Scientist: Which surface of the target does this minibinder cover? The target is a type II toxin-antitoxin system PemK/MazF family toxin from Bacillales.

Target sequence: MSKYSIGEIYDVEVEFDERDGRAKTRPVVIIDVKNGDPIVVLVAALTGQGPKNPPTFFDQYKVALKDWKQAGLKKESFVKSSKTYTFDASSLRTYRGTLSEEDLLMVISNVSNNAESFKLSN

Starting binder: EKVIVRFFFFKLGEFQIYNIKIKKKGKKLIFNLVVYKNKYSISLFDDKGIIEQKMLSPKEAKTEEEALKEFFKFAKKFAKKELGIELKQ

The two are predicted to dock like this:
């Protein structure tokens, strides 16, 4: 029975060596689940480094989320599509919400287009 | 003028991915179809980022076969518009 569904957004806690041992929380989107372990991409707040309006050449690895508020994020946000991460099932903390279908497929489109490893195995 | 066209299929978890890559005179276009259950999205990228993207409606595609037909139609349209190329297929 799977705990996690594709498109769900969770917080992940990451411990810093230099900061009193306190964990830093980062939102992630689940894009796959392998043996109960979620595979995710990182979410970041737009700080002027996200895609521009209208989008231009710049940020082929950053996917602006259209429905970020409905997905449970506090700010305009984007997904970093250049890298995926695998976490233990126990590492995910607070459920934030779920991406809209349009945002999810846009994220996957960018992940698949930017992940060179997918073309090498064929 | 030499035109290179390549077609790829692969899986990413539960997603099925189709790519058409076109190269002409140093310009590159990547057409991308994402299949997830009964949902389909089509995207076009160049070397600067995304040019066009859309979710296919149920009227446009109810099956992967129908989605592929729409994908090739989209690719033919934009290959002609962006590069002046008549794609076969």
């Amino acid at each position: 029975m799977s705990k996690y569904s594709i498109g769900e957004i969770y917080d992940v806690e990451v411990e810093f060596d230099e900061r009193d041992g306190r964990a830093k929380t980062r939102p992630v989107v689940i894009i796959d689940v392998k043996n109960g372990d979620p595979i995710v991409v990182l979410v970041a707040a737009l700080t002027g480094q996200g895609p521009k309006n209208p989008p231009t050449f710049f940020d082929q690895y950053k996917v602006a989320l259209k429905d970020w508020k409905q997905a449970g994020l506090k700010k305009e946000s984007f997904v970093k599509s250049s890298k995926t991460y695998t976490f233990d099932a126990s590492s995910l903390r607070t459920y934030r919400g779920t991406l809209s279908e349009e945002d999810l497929l846009m994220v996957i489109s960018n992940v698949s287009n930017n992940a060179e490893s997918f073309k090498l195995s064929n | 003028e030499k035109v290179i066209v390549r077609f790829f299929f692969f899986k990413l978890g539960e997603f099925q991915i189709y790519n058409i890559k076109i190269k002409k005179k140093g310009k590159k276009l990547i057409f991308n179809l994402v299949v997830y259950k009964n949902k389909y999205s089509i995207s076009l990228f160049d070397d600067k980022g995304i040019i066009e993207q859309k979710m296919l409606s149920p009227k446009e595609a109810k099956t992967e076969e129908e989605a592929l037909k729409e994908f090739f139609k989209f690719a033919k349209k934009f290959a002609k518009k962006e590069l002046g190329i008549e794609l076969k297929q």

Colleague: The binder's strands lie across a largely helical surface near the target's C-terminus, from Glu101 through Leu105 and Ser109 to Phe118, with Ile6 alongside. All structures and effects on binding here are a model's predictions, not measurements. Each step edits the parent, the best design so far.

Scientist: The first step changes binder Glu14 to Asp, Phe15 to His and Gln53 to Met. On the target, Glu14 touches Ile6, Phe15 sits among Ile6, Leu104, Leu105 and Ile108, and Gln53 meets Met106. What happens?

Colleague: This is predicted to weaken binding greatly, and no reliable pose emerges. Polar histidine may suit that greasy patch poorly, though the edits aren't separated.

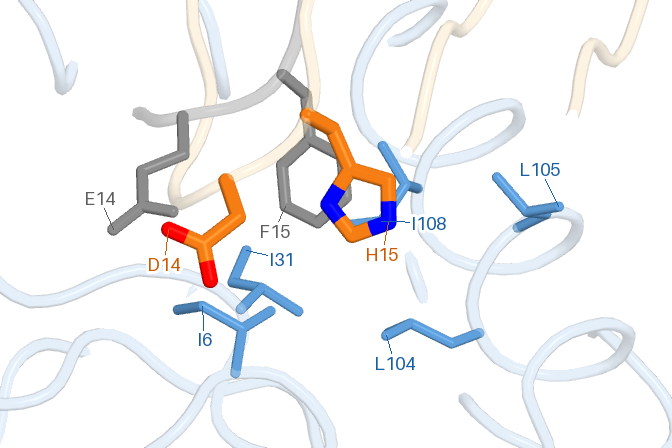
Phe15 to His and Glu14 to Asp near target Ile6, Leu104 and Ile108, with old side chains gray, new ones orange and target residues blue. These views use one predicted model apiece and draw its polar contacts as dashes; the discussion ignores those that don't recur across predictions.

Scientist: What about Tyr40 to His? The tyrosine only grazes target Leu105.

Colleague: Predicted binding hardly moves, so the parent stays. Histidine grazes the same leucine, suggesting this position contributes little.

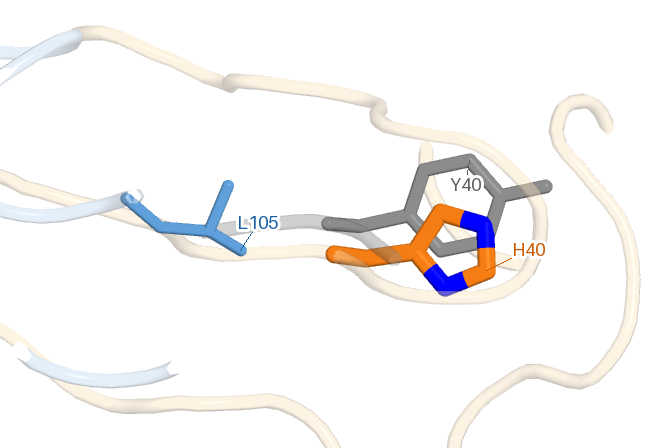
Tyr40 to His near target Leu105.

Scientist: And Phe15 to Val alone, in that hydrophobic patch?

Colleague: It is predicted to weaken binding sharply. Valine only brushes target Ile6 and Ile108, and binder Glu14 loses Ile6. Valine is hydrophobic too, but probably too short to fill the ring's space.

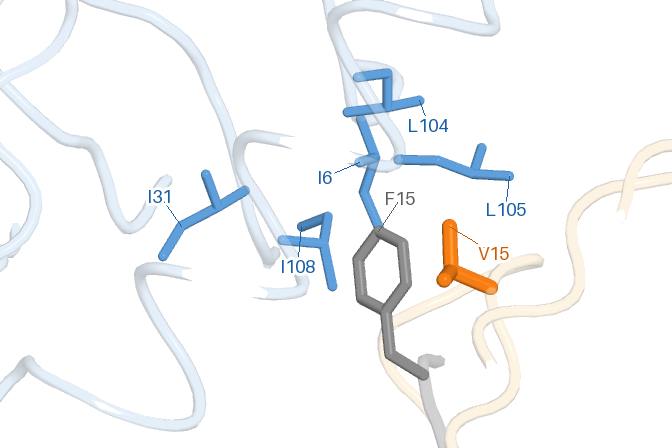
Phe15 to Val near target Ile6, Leu104, Leu105 and Ile108.

Scientist: Binder Lys39 rests against target Glu101 in a salt bridge. How does Lys39 to Arg fare?

Colleague: The prediction is essentially level, and lysine stays. Arginine keeps the salt bridge, so either positive side chain seems adequate.

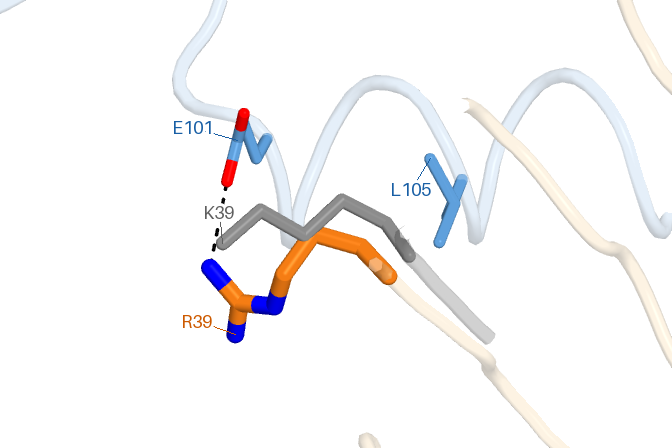
Lys39 to Arg near target Glu101 and Leu105.

Scientist: Next come Lys11 to Phe, Lys21 to Arg and Phe45 to Tyr. Lys11 skims target Phe118, Lys21 has no lasting contact, and Phe45 covers Ser109, Asn110 and Asn113.

Colleague: Together they are predicted to strengthen binding, and all enter the parent. Tyr45 hydrogen bonds to target Ser109 and the Asn110 backbone, and Arg21 to the Asn113 backbone. Phe11 finds no stable partner, while binder Leu12 gains Val111. The added hydrogen bonds plausibly suit this polar stretch, but no edit can be credited alone.

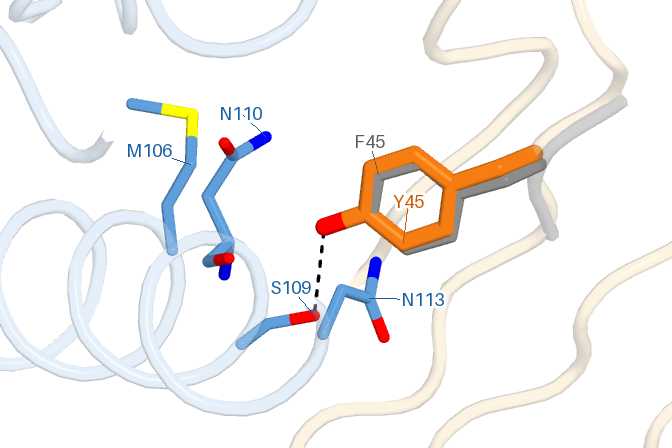
Phe45 to Tyr near target Ser109, Asn110 and Asn113.

Scientist: Now Phe10 to Leu, Glu14 to Asp and Phe15 to Tyr? Phe10 leans on target Ser112, Glu14 on Ile6, and Phe15 on Ile6, Leu104 and Ile108.

Colleague: The set is predicted to weaken binding severely. Tyr15 still occupies the patch, but Leu10 and Asp14 disengage, binder Leu12 loses Val111 and Tyr36 loses Leu104. Lost packing or a poorly accommodated hydroxyl could be responsible.

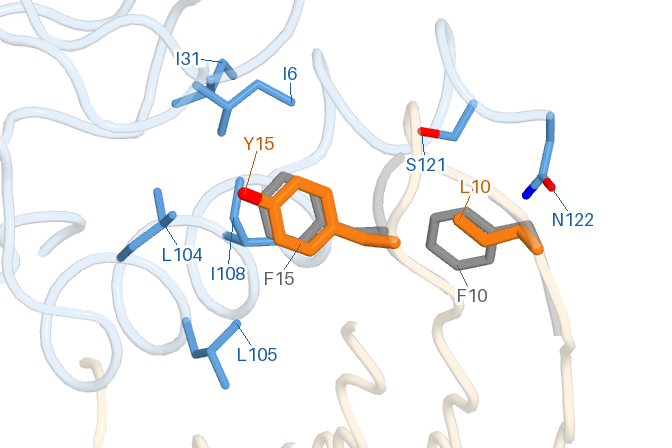
Phe15 to Tyr and Phe10 to Leu, with target Ile6, Leu104, Ile108 and Ser121.

Scientist: Gln53, on the binder's fifth strand, touches target Met106. What does Gln53 to Phe do?

Colleague: This edit is predicted to strengthen binding and is carried forward. The ring spans target Glu102, Leu105 and Met106, probably burying more nonpolar surface than glutamine could. Elsewhere, binder Phe10 regains Phe118, and Asn32 bonds to the Ser109 backbone.

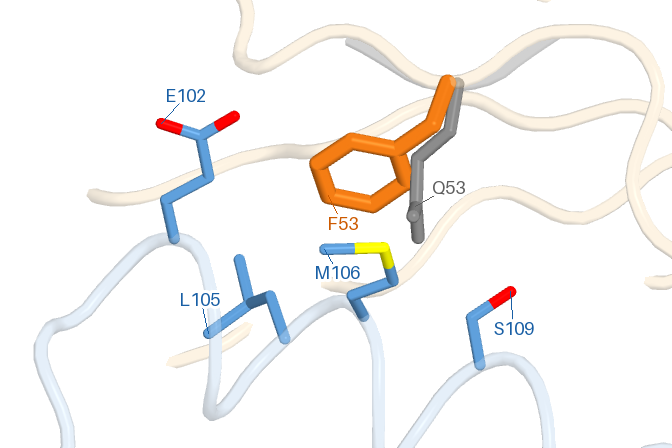
Gln53 to Phe near target Glu102, Leu105 and Met106.

Scientist: Consider Phe10 to Tyr, Tyr36 to Val and Lys48 to Leu. On the target, Phe10 contacts Ser112, Phe118 and Ser121, Tyr36 covers Leu104 and Leu105, and Lys48 brushes Gln60.

Colleague: That combination is predicted to weaken binding considerably. Tyr10 keeps most of its packing and bonds to the target's Ser112 backbone, and Leu48 skims Pro55 and Gln60. Val36 scarcely reaches Leu105, so uncovering the leucines is a likely cost, though it isn't isolated.

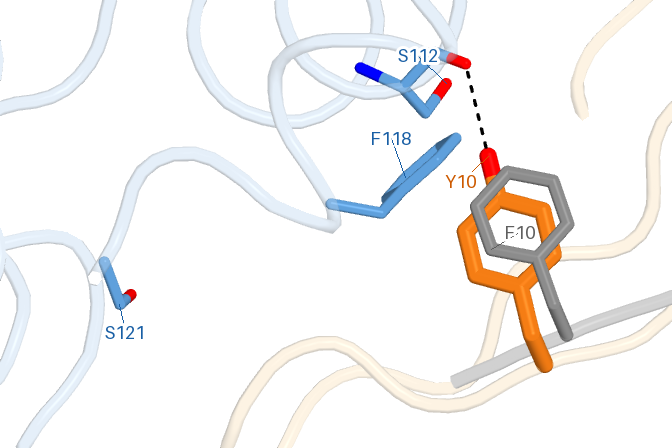
Phe10 to Tyr near target Ser112, Phe118 and Ser121.

Scientist: What of Glu14 to Ala, in the loop against target Ile6?

Colleague: Binding is predicted to stay much the same, and the parent stands. Alanine only grazes target Ile6 and Asp32, so glutamate's packing appears dispensable.

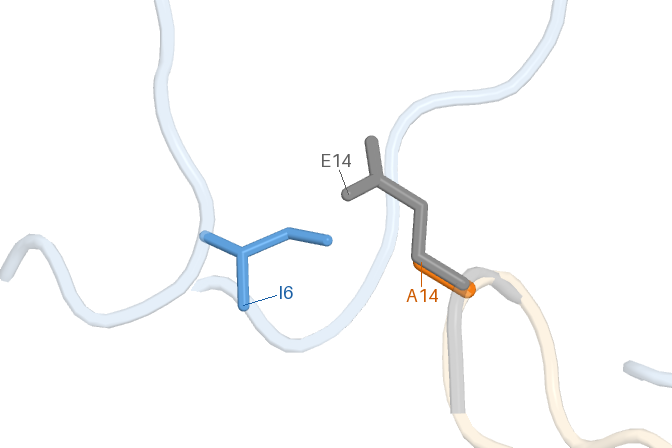
Glu14 to Ala near target Ile6.

Scientist: And Phe11 to His, where the ring just brushes target Ser121?

Colleague: No real change is predicted, so phenylalanine remains. Histidine makes the same faint contact, as expected of a peripheral side chain.

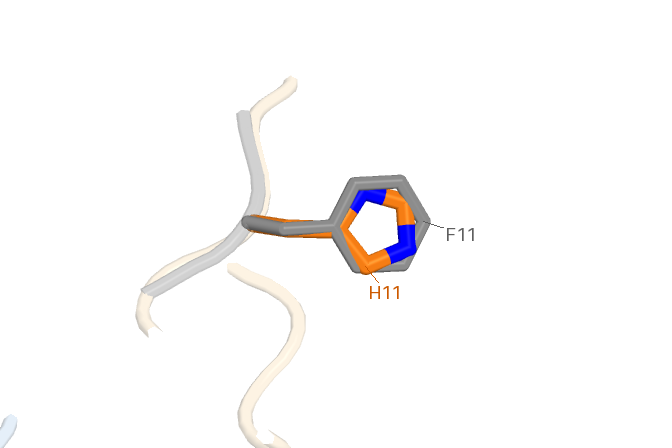
Phe11 to His, with no target residue close enough to draw.

Scientist: The next step has Phe15 to Leu, Ile17 to Gln and Asn19 to Tyr. Phe15 fills its patch, Ile17 rests on target Ser112, and Asn19 skims Asn113.

Colleague: These are predicted to weaken binding drastically, leaving no dependable pose. With no contacts to read, I can only suspect that remodelling the second strand removes too much nonpolar packing.

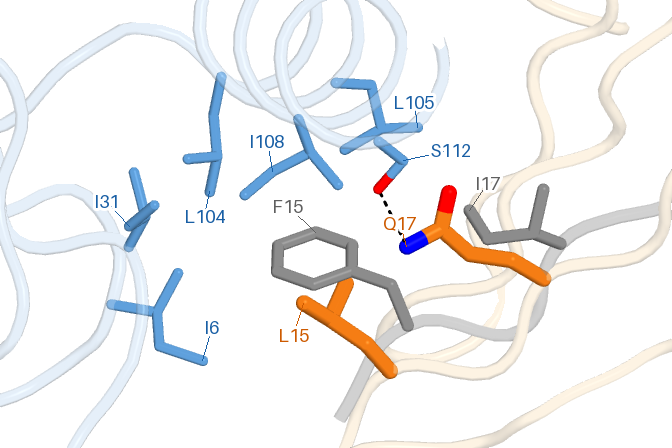
Phe15 to Leu and Ile17 to Gln near target Ile6, Ile108 and Ser112.

Scientist: How about Phe15 to Asn, Tyr36 to Phe and Ile50 to Val? Phe15 and Tyr36 share the patch around target Leu104, and Ile50 grazes Met106.

Colleague: They are predicted to weaken binding. Asn15 retains only target Ile108, Val50 loses touch, and binder Tyr45 drops its bond to Asn110. Phe36 reaches Ile6 as well as both leucines, perhaps partly covering for the missing ring.

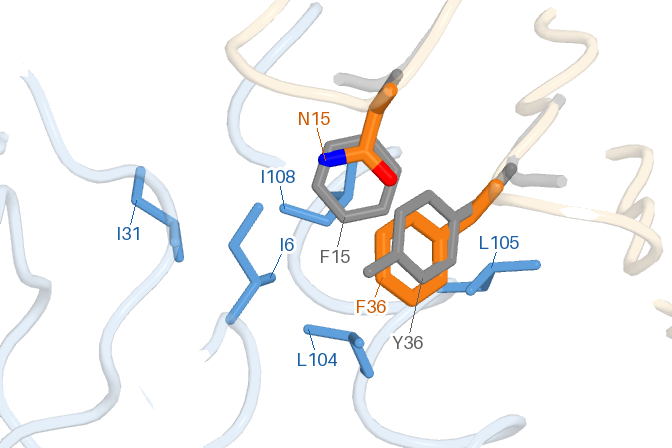
Phe15 to Asn and Tyr36 to Phe near target Ile6, Leu104, Leu105 and Ile108.

Scientist: Then Asn19 to Gln, Lys48 to Tyr and Gln89 to Val? Asn19 and Lys48 lie just within reach of target Asn113 and Gln60 respectively, and Gln89 has no regular partner.

Colleague: The trio is predicted to strengthen binding and becomes the parent. Tyr48 settles against the target's Pro55, Thr56 and Phe57, and the longer Gln19 bonds to the Ser112 backbone. Val89 stays clear, while binder Met55 gains Glu101. A wider footprint probably helps, though the shares are unknown.

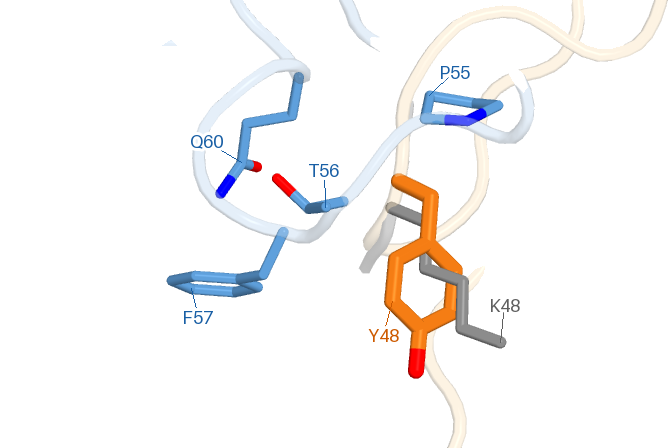
Lys48 to Tyr near target Pro55, Thr56 and Phe57.

Scientist: What follows from Phe15 to Trp, Gln19 to Ala and Arg21 to Asn? Phe15 is in its patch, and the others bond to the target backbone at Ser112 and Asn113.

Colleague: This is predicted to weaken binding by a wide margin. Trp15 fills the patch and even bonds to the target's Ile31 backbone, but Ala19 and Asn21 lose contact, and binder Asn32 loses its Ser112 bond. The shorter side chains probably cannot reach, so tryptophan's own effect is unclear.

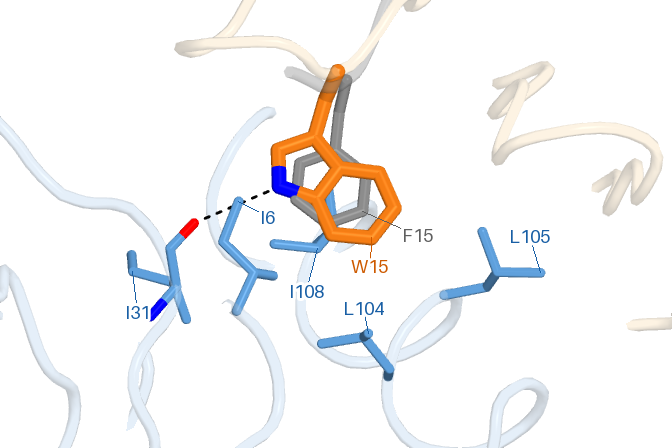
Phe15 to Trp near target Ile6, Ile31, Leu104 and Ile108.

Scientist: Take Phe11 to Leu, Leu12 to Lys and Gln19 to Ile. Phe11's backbone now bonds to target Ser121, Leu12 lies on Val111 and Ser112, and Gln19 holds the Ser112 backbone.

Colleague: Here the edits are predicted to weaken binding steeply. Leu11 disengages, Lys12 merely brushes target Asp32, and binder Asn32 loses a bond to Ser109. Ile19's side chain cannot hydrogen bond, and a charge probably fits Leu12's nonpolar site badly.

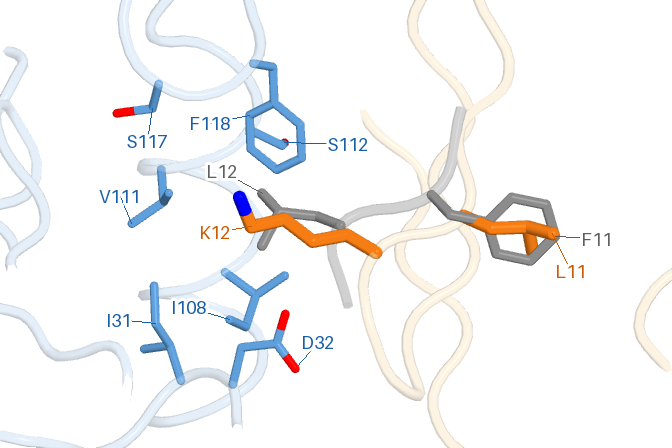
Leu12 to Lys and Phe11 to Leu near target Asp32, Val111 and Ser112.

Scientist: And Phe10 to Lys, Leu12 to Phe and Asn32 to Asp? On the target, Phe10 touches Ser112 and Phe118, Leu12 touches Val111 and Ser112, and binder Asn32 bonds to Ser109, Ser112 and Asn113.

Colleague: The step is predicted to weaken binding. Phe12 extends to target Ile108 and Leu120, and Lys10 bonds to the Ser112 backbone but leaves Phe118. Binder Asp32 loses Ser112 and the Ser109 backbone, while Ile17, Gln19 and Arg21 lose their contacts too. Aspartate lacks asparagine's hydrogen bond donor, which may unsettle this network.

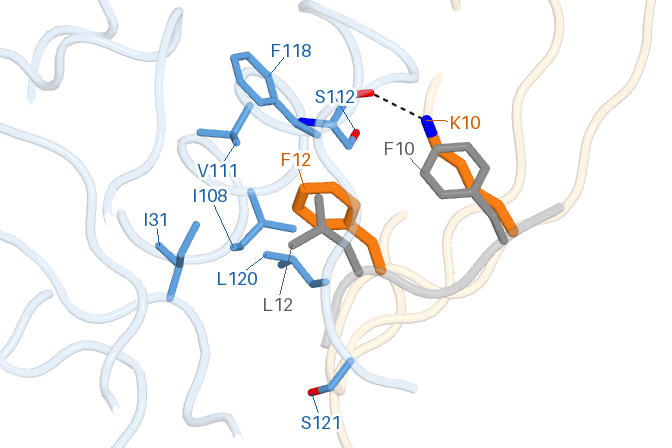
Leu12 to Phe and Phe10 to Lys near target Val111, Ser112 and Phe118.

Scientist: What about Phe10 to Ile, Glu14 to Lys and Gln19 to Glu? Their present target partners are Ser112 and Phe118, Ile6, and the Ser112 backbone, respectively.

Colleague: They are predicted to weaken binding. Lys14 keeps target Ile6, but Ile10 hardly reaches Phe118, and both Glu19 and binder Asn32 lack their bonds to Ser112. Glutamate cannot donate to a backbone carbonyl, which may contribute alongside the lost ring.

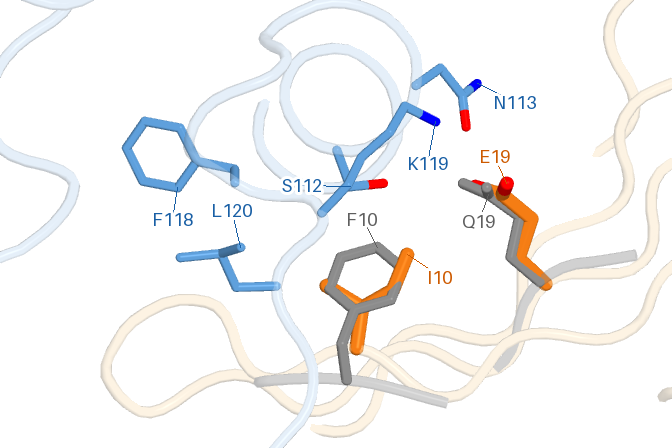
Phe10 to Ile and Gln19 to Glu near target Ser112, Asn113 and Phe118.

Scientist: Now Ser43 to Ala, Glu65 to Lys and Glu86 to Asp. Ser43 bonds to target Ser109, and neither glutamate has a lasting contact.

Colleague: Predicted binding is about unchanged, and the parent is retained. Ala43 only grazes Ser109, and the others remain off the interface. That bond seems expendable, perhaps because binder Asn32 and Tyr45 also engage the serine.

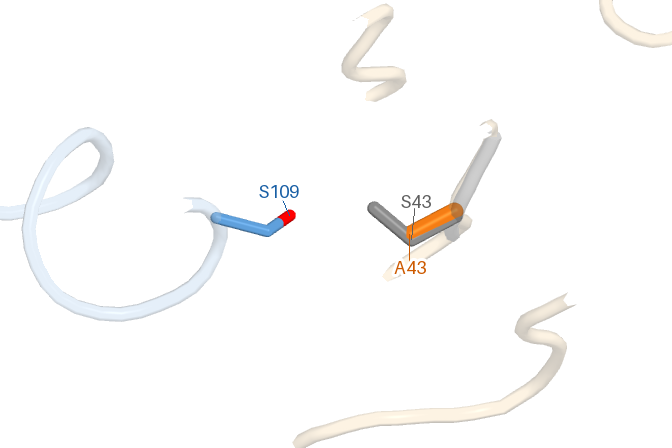
Ser43 to Ala near target Ser109.

Scientist: How do Phe11 to Trp, Gln19 to Leu and Ser41 to Thr fare? Phe11 bonds to target Ser121, Gln19 to Ser112, and Ser41 touches Leu105.

Colleague: Collectively they are predicted to weaken binding. Thr41 keeps target Leu105, but Trp11 disengages and Leu19 lies against Glu116 instead. Binder Arg21 loses its Asn113 bond, and Tyr36 loses Leu104. The missing hydrogen bonds probably outweigh the new packing.

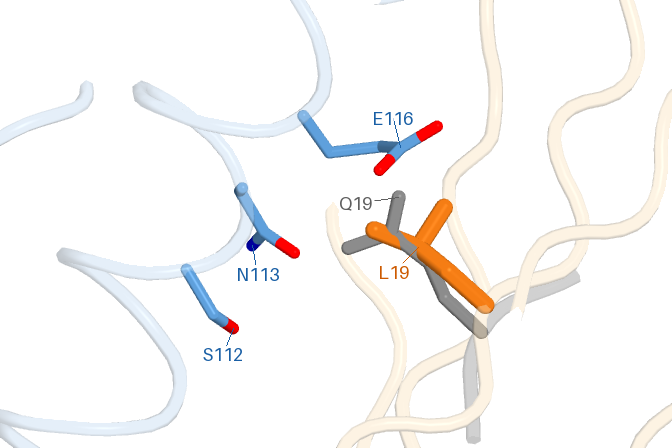
Gln19 to Leu near target Ser112, Asn113 and Glu116.

Scientist: Which design comes out best overall?

Colleague: The one carrying Lys11 to Phe, Asn19 to Gln, Lys21 to Arg, Phe45 to Tyr, Lys48 to Tyr, Gln53 to Phe and Gln89 to Val. It is predicted to bind far more strongly than the start, with a confidently modelled interface.

Final binder: EKVIVRFFFFFLGEFQIYQIRIKKKGKKLIFNLVVYKNKYSISLYDDYGIIEFKMLSPKEAKTEEEALKEFFKFAKKFAKKELGIELKV

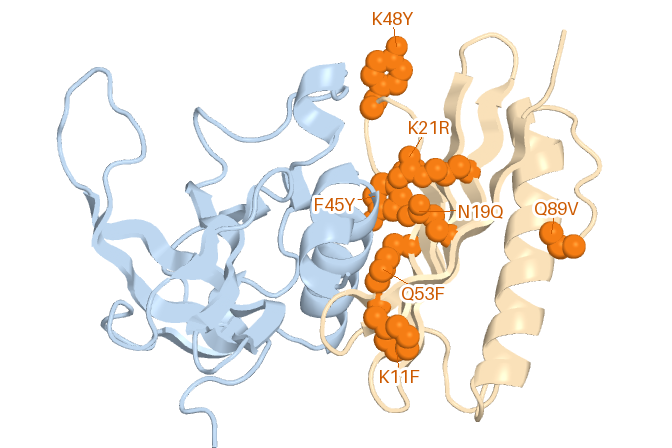
The final complex, target pale blue and binder pale orange, with side chains that differ from the start as orange spheres.

Scientist: So what does this target want from a binder?

Colleague: The predictions favor aromatic cover for its hydrophobic surface: binder Phe15 on target Ile6, Leu104 and Ile108, and Phe53 on Leu105 and Met106. Those have the clearest evidence. Combined edits also support Tyr36 over the leucines, Phe10 against Phe118, Leu12 on Val111 and Tyr48 beside Phe57.

Around target Ser109 to Asn113, they favor hydrogen bond donors with enough reach, namely binder Gln19, Arg21, Asn32 and Tyr45. Lysine or arginine at binder position 39 suits target Glu101, and positions 11, 14, 40 and 43 tolerate the conservative or small replacements that left predictions level. They argue against shrinking Phe15 and, less certainly, against dropping the rings at 10 and 36, putting a charge at 12, or removing the amides at 19 and 32.